# Fitting a helical minibinder to an Ea22-like protein

The site on this target, an ead/Ea22-like family protein from the Enterobacter cloacae complex, poses a problem of mixed chemistry. Its helices present aliphatic side chains and small alanines, interspersed with charged and amide groups. A binder has to cover the greasy surface closely while leaving each polar group either a partner or access to water.

The target sequence is: MSNIDKRALREAAAKHGDDDILALLDELEAAEKRISEQKEVMRQAASDISYAIFNLTGSDLSRLQPGVVETTDPTDTALIAERNLRAAAAGNGE

The starting minibinder, 91 residues long, is: SDAIERLLRAIEEVGDVAENPPAPKRELLRAIADLLRAIAGLLRLINNPEADEDEIDRAVRAIRRASRRLMSLVARYRASGGSFRRRRRRQ

Backbone model:
Amino acid sequence: MSNIDKRALREAAAKHGDDDILALLDELEAAEKRISEQKEVMRQAASDISYAIFNLTGSDLSRLQPGVVETTDPTDTALIAERNLRAAAAGNGE
Amino acid sequence: SDAIERLLRAIEEVGDVAENPPAPKRELLRAIADLLRAIAGLLRLINNPEADEDEIDRAVRAIRRASRRLMSLVARYRASGGSFRRRRRRQ
């Protein structure tokens, strides 16, 4: 449901005194905020992982060649996992 | 999703290489794998419409704990690297 549609529904519900609809809209907006906060927690954790790898090795994601999916080097293995985490957290590549 | 499956496979690989690294790197690689597992746990829950809020809260707290442990290990590692020699554990 778009922000415009939610605003219109909230205005109509308020005009008609539909407290049940207003409460559901409050719950929806709270849920959307929690999802956004959860995504930010994951991004911050990915940054912590990048920081740890960089302090261990002087390397970061820019070292990985595109398409590398497997290695036996522990540093590259950790970098591949970080790349995959960032992709999963971003969803469809926003 | 395919992205989560690729992450889970990569986490298994980090765990495997963490079992036999030189001692200074082993703790850090294990902490990285632990944090990645905590994040994968949250990803599964937010994609599951049946997950309840208590499960999600526990997953968020697990991420924060794993991140604090990782950052503590990084700080100790940096302090020892500044001396040019690894410090032995005090006992």

Nothing here has been measured: the structures and all effects on binding are a model's predictions.

In the starting complex, binder helix 2 lays leucines and isoleucines against target residues including M42, A45, I49 and L85. Helix 3 runs along the target from R34 to L56, mixing packing with polar contacts, and helix 1 meets the stretch from P74 to A88. Each round mutates the parent sequence, meaning the best design so far, and is judged against it. All mutations are in the binder.

## Round 1: L36W

On this prediction, L36W would make binding weaker. The parent's L36, in helix 2, sits against target I49, A81 and L85, bridging two helical segments. With tryptophan there, the model cannot place the binder with confidence. The side chain is still hydrophobic, so the likely trouble is fitting a rigid indole into this space. Leucine stays.

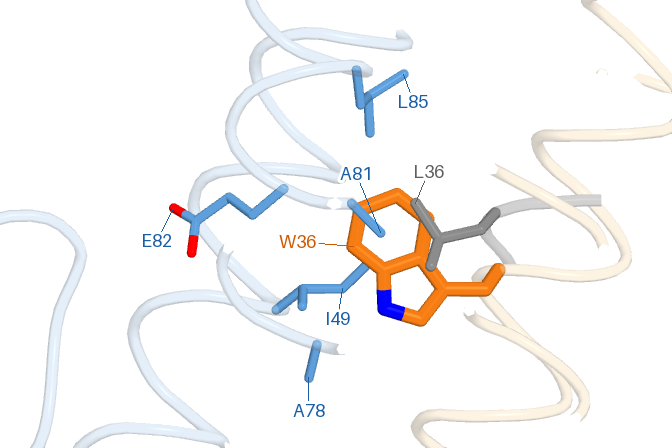
L36W is shown with the old side chain in gray, the new one in orange, and target I49, A78, A81, E82 and L85 in blue. Only one of the repeated predictions is pictured each time, with dashes for its possible hydrogen bonds; the text follows the consensus of the predictions, so the two can differ.

## Round 2: I63M

When I63M is introduced, the modelled complex is far weaker. I63, in binder helix 3, rests on target V41, and the methionine variant has no reliable docking arrangement. A compact, branched side chain may suit that valine better than a longer, flexible one, although so modest a contact hardly explains the size of the loss. The mutation is dropped.

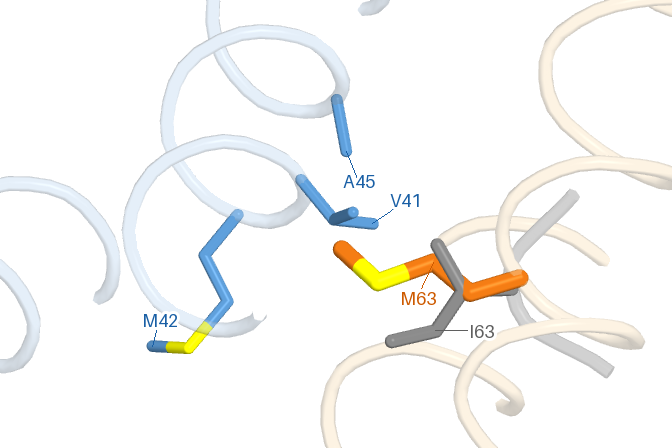
I63M is shown beside target V41, M42 and A45.

## Round 3: I46V

For I46V, the computed verdict is neutral for binding. I46, late in binder helix 2, only grazes target Q38 and M42. Valine settles against Q38, and elsewhere binder Y77 picks up a contact with target N55. The extra carbon of isoleucine apparently contributes little here, and with no clear gain the parent sequence stands.

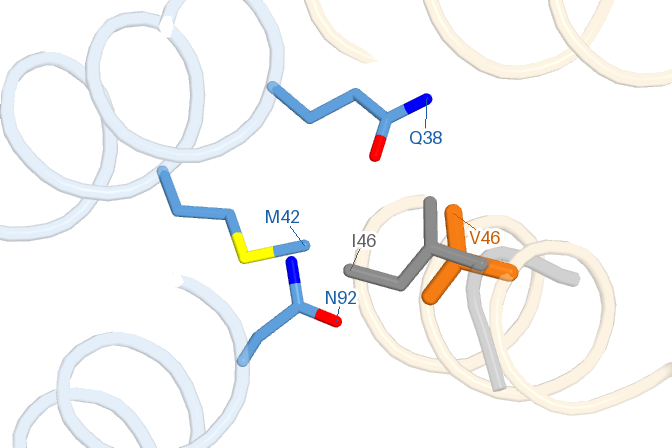
I46V is shown with target Q38, M42 and N92.

## Round 4: L35F

The predicted outcome for L35F, compared with the parent sequence, is a loss. Binder L35, in helix 2, fits against target A45 and I49; with phenylalanine, the binder's placement becomes uncertain. An alanine lets a neighbouring helix come close, and a broad aromatic ring may obstruct that approach. L35 is retained.

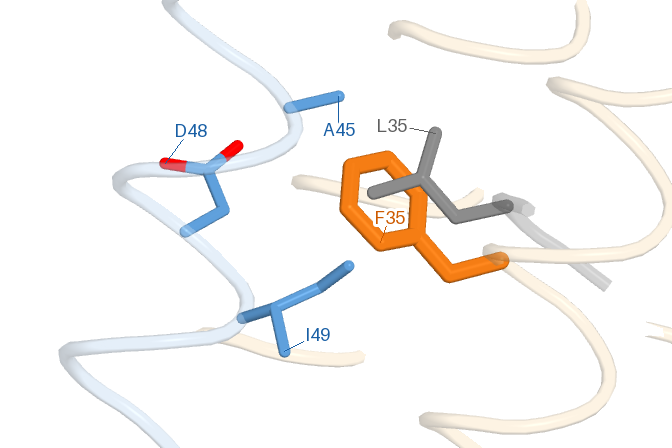
L35F is shown near target A45, D48 and I49.

## Round 5: L42W

By the model's estimate, L42W would leave binding about the same. Leucine at this helix 2 position contacts target Q38, whereas tryptophan also reaches V41 and M42. Along the same helix, however, binder L35 loses target A45, binder L36 loses target L85, and binder I39 loses target M42. The ring seems to gain its packing at its neighbours' expense, and it is not carried forward.

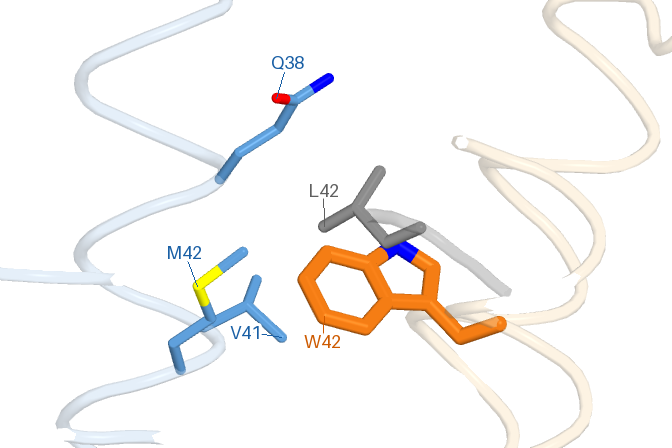
L42W is shown with target Q38, V41 and M42.

## Round 6: R78A

With R78A introduced, the complex is predicted to be weaker. R78, in binder helix 3, both lies against target N55 and hydrogen-bonds to it. Alanine has neither the reach nor the side-chain donors for that, and the variant finds no well-defined position on the target. This suggests that the arginine helps locate this end of the helix, and it stays.

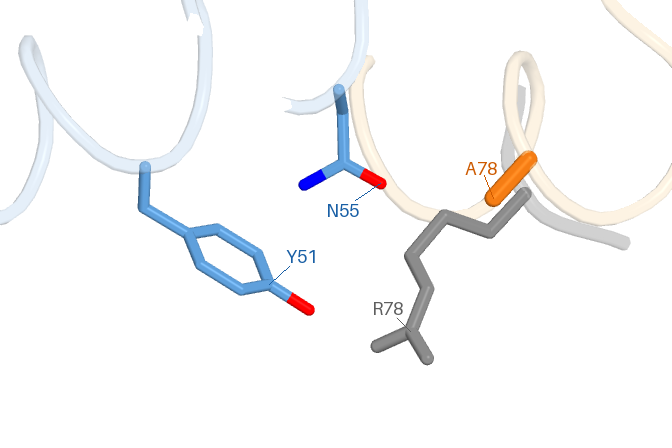
R78A is shown beside target Y51 and N55.

## Round 7: L36E

For L36E, the computed verdict is strongly destabilizing for binding. Leucine's nonpolar contacts with target I49, A81 and L85 give way to a complex the model cannot settle. Stripping water from a carboxylate in such surroundings is probably costly, and nearby target E82 could add repulsion. The parent sequence is unchanged.

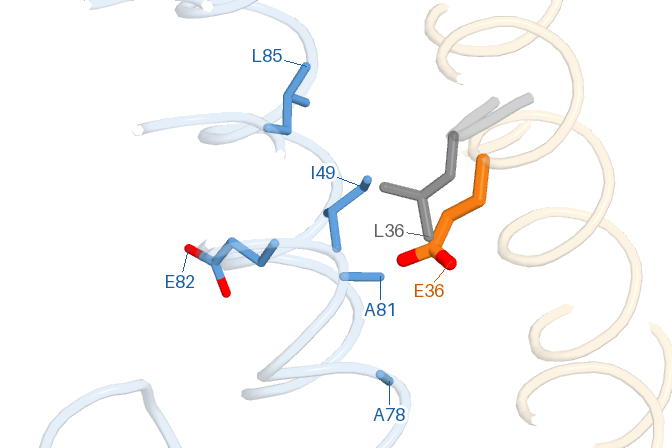
L36E is shown among target I49, A78, A81, E82 and L85.

## Round 8: I56Q

The modelled outcome for I56Q, set against the parent sequence, is a gain in binding. Isoleucine, early in binder helix 3, merely brushes target Q38. Glutamine hydrogen-bonds to both R34 and Q38 of the target, and binder Y77 gains packing against target N55. This end of the site is polar, so an amide plausibly satisfies groups that a hydrocarbon cannot. I56Q joins the parent sequence.

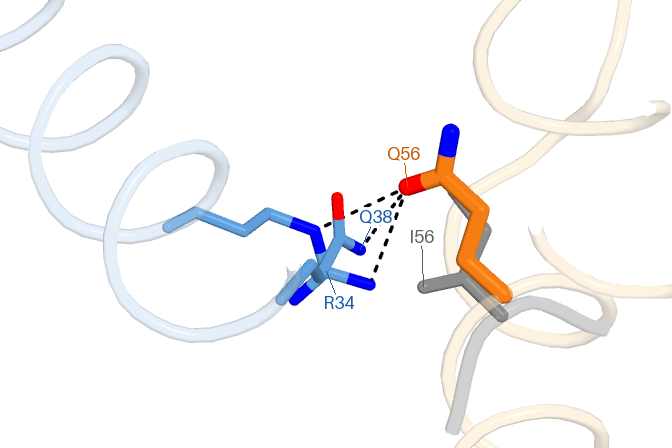
I56Q is shown with target R34 and Q38.

## Round 9: L36R

On this prediction, L36R would make binding much weaker. Where leucine contacts target I49, A81 and L85, arginine yields no trustworthy bound arrangement. Since both signs of charge fare badly, the simplest reading is that this nonpolar spot resists buried charge, with arginine's length perhaps adding a steric cost. The mutation is discarded.

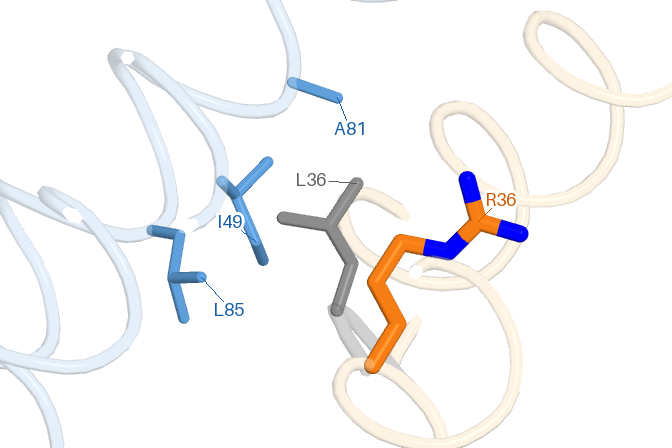
L36R is shown beside target I49, A81 and L85.

## Round 10: S67H and V74M

When S67H and V74M are introduced together, the computed complex is far weaker. Both lie in binder helix 3, where S67 hydrogen-bonds to target D48 and V74 nestles against target Y51, A52 and N55. The double mutant cannot be docked convincingly. Either larger side chain could push the helix away, but their effects are not separable, and neither is kept.

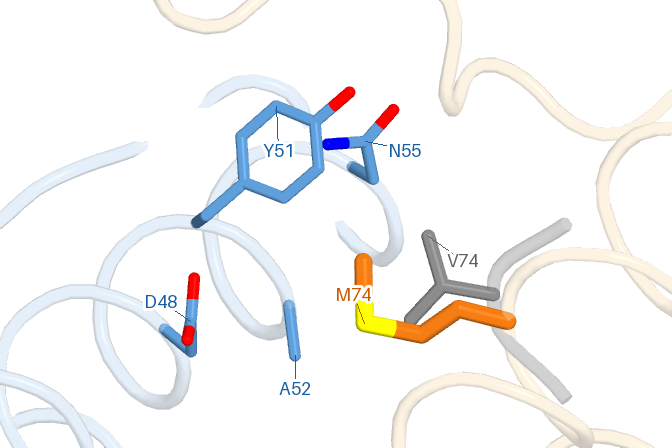
V74M is shown with target D48, Y51, A52 and N55.

## Round 11: I63V and F84G

For I63V with F84G, the predicted verdict is destabilizing for binding. Binder I63 contacts target V41, while F84, in a binder loop, has no persistent partner on the target. The variant's placement is uncertain. Valine may fall short of V41, or glycine may loosen the loop. Together with I63M, this is compatible with a preference for isoleucine at 63, without establishing one. Both mutations are dropped.

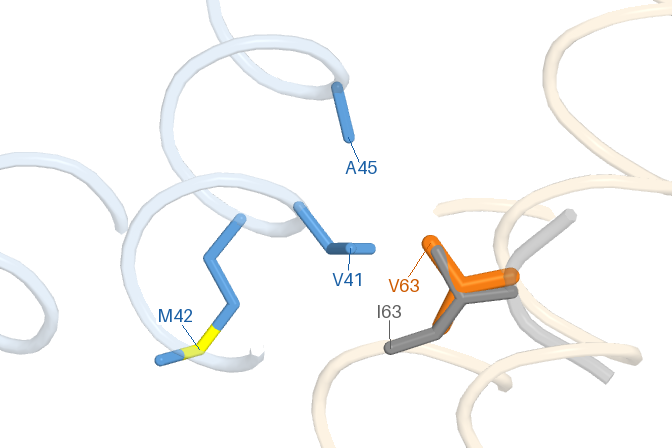
I63V is shown near target V41, M42 and A45.

## Round 12: E13R and R89A

Relative to the parent sequence, the expected binding outcome for E13R with R89A is a gain. E13, in binder helix 1, only skims target T77. Arginine instead lies against target E70 and hydrogen-bonds to the backbone of target T71. Binder loop position 89 makes no lasting contact before or after, though binder F84 gains a main-chain hydrogen bond to the backbone of target N55.

Replacing a negative charge with a positive one near E70 is an attractive explanation, but neither mutation is tested alone. Both enter the parent sequence.

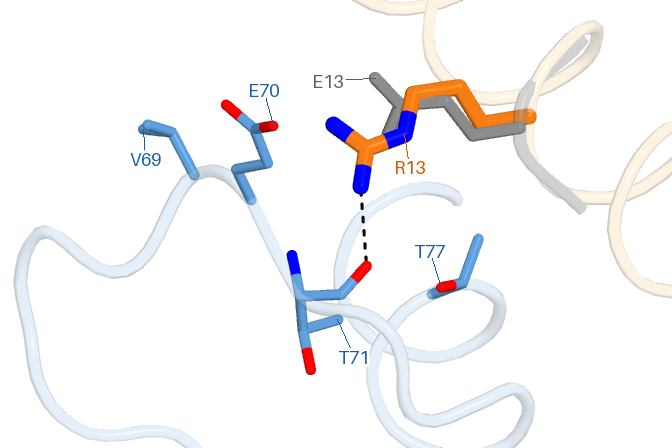
E13R is shown with target V69, E70, T71 and T77.

## Round 13: R6L and L70F

According to the model, R6L with L70F would make binding far weaker. R6, in binder helix 1, has a backbone hydrogen bond with target N84, and L70, in helix 3, sits against target D48, I49 and A52. No dependable complex emerges for the variant. A ring crowding the surface near A52 would echo L35F, but the lost arginine may matter too. Neither mutation is kept.

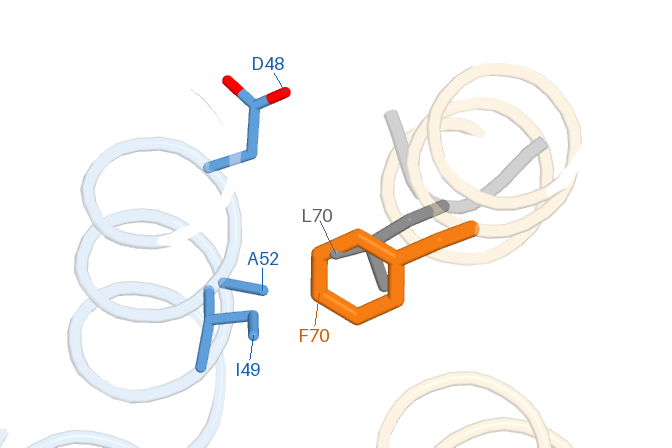
L70F is shown beside target D48, I49 and A52.

## Round 14: L36A

When L36A is introduced, the predicted complex is far tighter. Alanine keeps leucine's contacts with target I49 and A81 but gives up L85, and the binder shifts on the target. The early part of helix 2 now engages: binder K25 hydrogen-bonds to the backbone of target L56, binder R26 meets target P74, and binder L29 meets target T57. In exchange, binder A3 releases target A88, and binder R6 and L7 release target N84.

My inference is that leucine, despite its reasonable contacts, acts as a spacer, and that a methyl group lets helix 2 seat along more of its length. That also fits the losses with tryptophan, glutamate and arginine, all larger than alanine. L36A is carried forward.

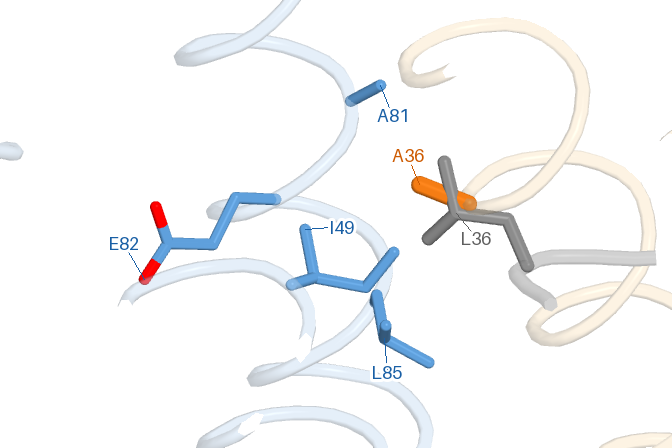
L36A is shown with target I49, A81, E82 and L85.

## Round 15: L35N and L70M

For L35N with L70M, the modelled verdict is severely destabilizing for binding. In the shifted parent, binder L35 and L70 converge on target I49, with L70 also touching A52. The variant has no clear binding mode. Asparagine brings a polar group to a greasy contact and is a poor helix former, while methionine alters shape and flexibility. Either could be responsible, and both leucines stay.

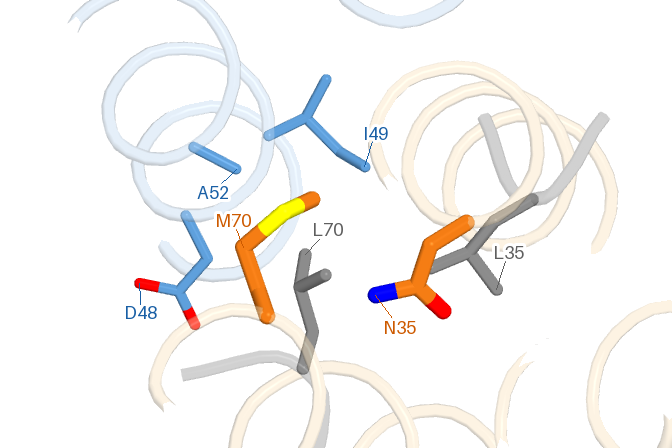
L70M and L35N are shown with target D48, I49 and A52, with the variant laid onto the earlier design's pose.

## Round 16: S67R

The predicted outcome for S67R, against the parent sequence, is a wash. Binder S67 by now simply rests against target D48. Arginine forms a salt bridge with D48, hydrogen-bonds to target Q44, and lies along Q44 and A45. Elsewhere, binder P49 gains packing with target I35, as do binder Q56 and V60 with target Q38.

Against that, binder L35 leaves target I49, binder Q56 loses its hydrogen bond to target R34, and binder R78 loses its packing with target N55. The gains and losses appear to cancel, so serine stays. Evidently a long side chain can fit here, at least in this parent.

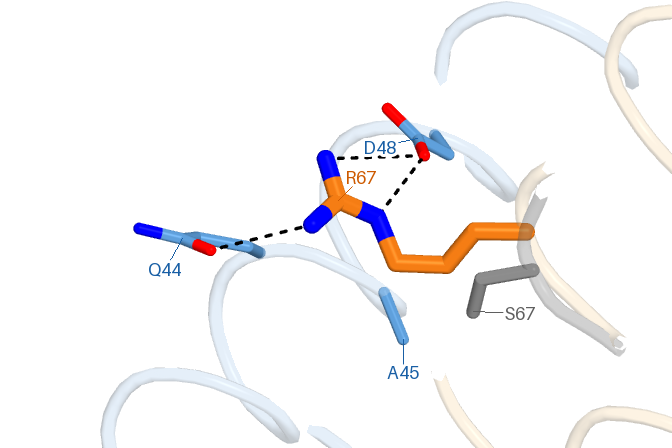
S67R is shown with target Q44, A45 and D48.

## Round 17: A10Q

On this prediction, A10Q would make binding much weaker. A10, in binder helix 1, no longer has a stable target contact in the parent, and glutamine only grazes target T77 and I80. Yet the binder shifts again. Its L7, I32 and L35 gain contacts with target L85, A52 and A45, respectively, while its K25, R26 and L29 lose those acquired in round 14. The longer side chain may be incompatible with that seating of helix 2. Alanine is retained.

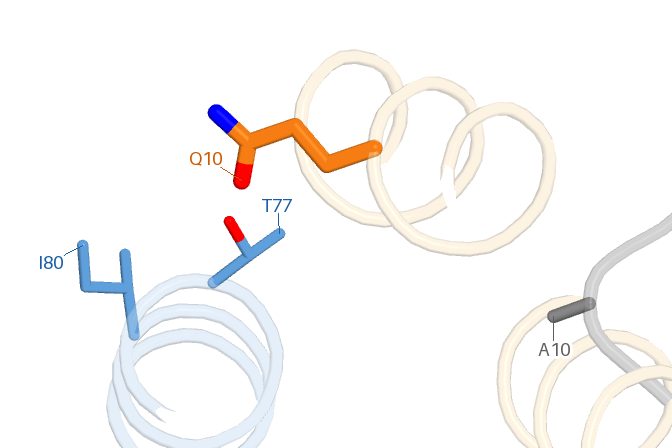
A10Q is shown near target T77 and I80, with the old binder laid onto the new pose.

## Round 18: E12D

With E12D introduced, the computed complex is about as tight as before. Neither acid at this helix 1 position holds a contact with the target, although binder V74 gains one with target Y51. Shortening a side chain outside the interface while keeping its charge would be expected to matter little. The mutation is not adopted.

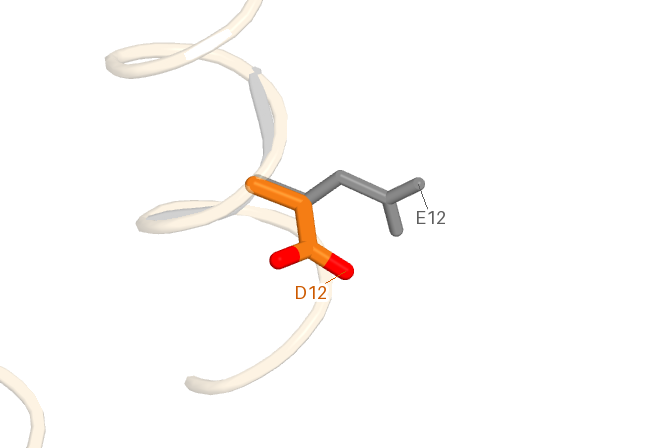
E12D is shown with no target residue close enough to be drawn.

## The resulting design

The best design overall is the one from round 14, carrying E13R, L36A, I56Q and R89A. It is predicted to bind far better than the starting design, and its interface is modelled with confidence.

Its sequence is: SDAIERLLRAIERVGDVAENPPAPKRELLRAIADLARAIAGLLRLINNPEADEDEQDRAVRAIRRASRRLMSLVARYRASGGSFRRRRARQ

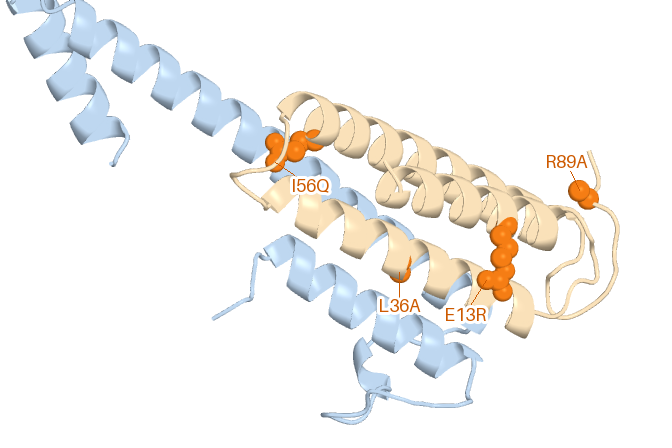
The whole final complex is shown with the target in pale blue, the binder in pale orange, and side chains that differ from the start as orange spheres.

## What this target wants from a binder

The predictions favor an aliphatic core carried by binder helices 2 and 3. Binder I32, L35, A36 and L70 gather around target I49, while binder I39, A40 and L43 cover target L85. Binder V60 and I63 meet target V41, and binder L28, L29 and Y77 meet target L56. Fit appears to matter more than bulk: alanine is the best residue tried at binder position 36, leucine beats phenylalanine at 35, and isoleucine beats methionine at 63.

At the ends of that core, the predictions favor polar partners. Binder Q56 hydrogen-bonds to target R34, with which binder D57 forms a salt bridge. At the other end, binder R78 bonds to target N55 and binder K25 to the backbone of target L56. E13R and R89A are favored as a pair, although neither position is among the final contacts.

The changes to avoid, on these predictions, are charge or bulk at binder position 36, an aromatic ring at 35, truncation of R78, and glutamine in place of the small A10. Replacements of binder L70 and V74 deserve caution, though they are tested only in pairs. Larger residues at 42 and 67 are tolerated but bring no net gain, so a new contact is best judged together with what it does to the seating of the whole binder.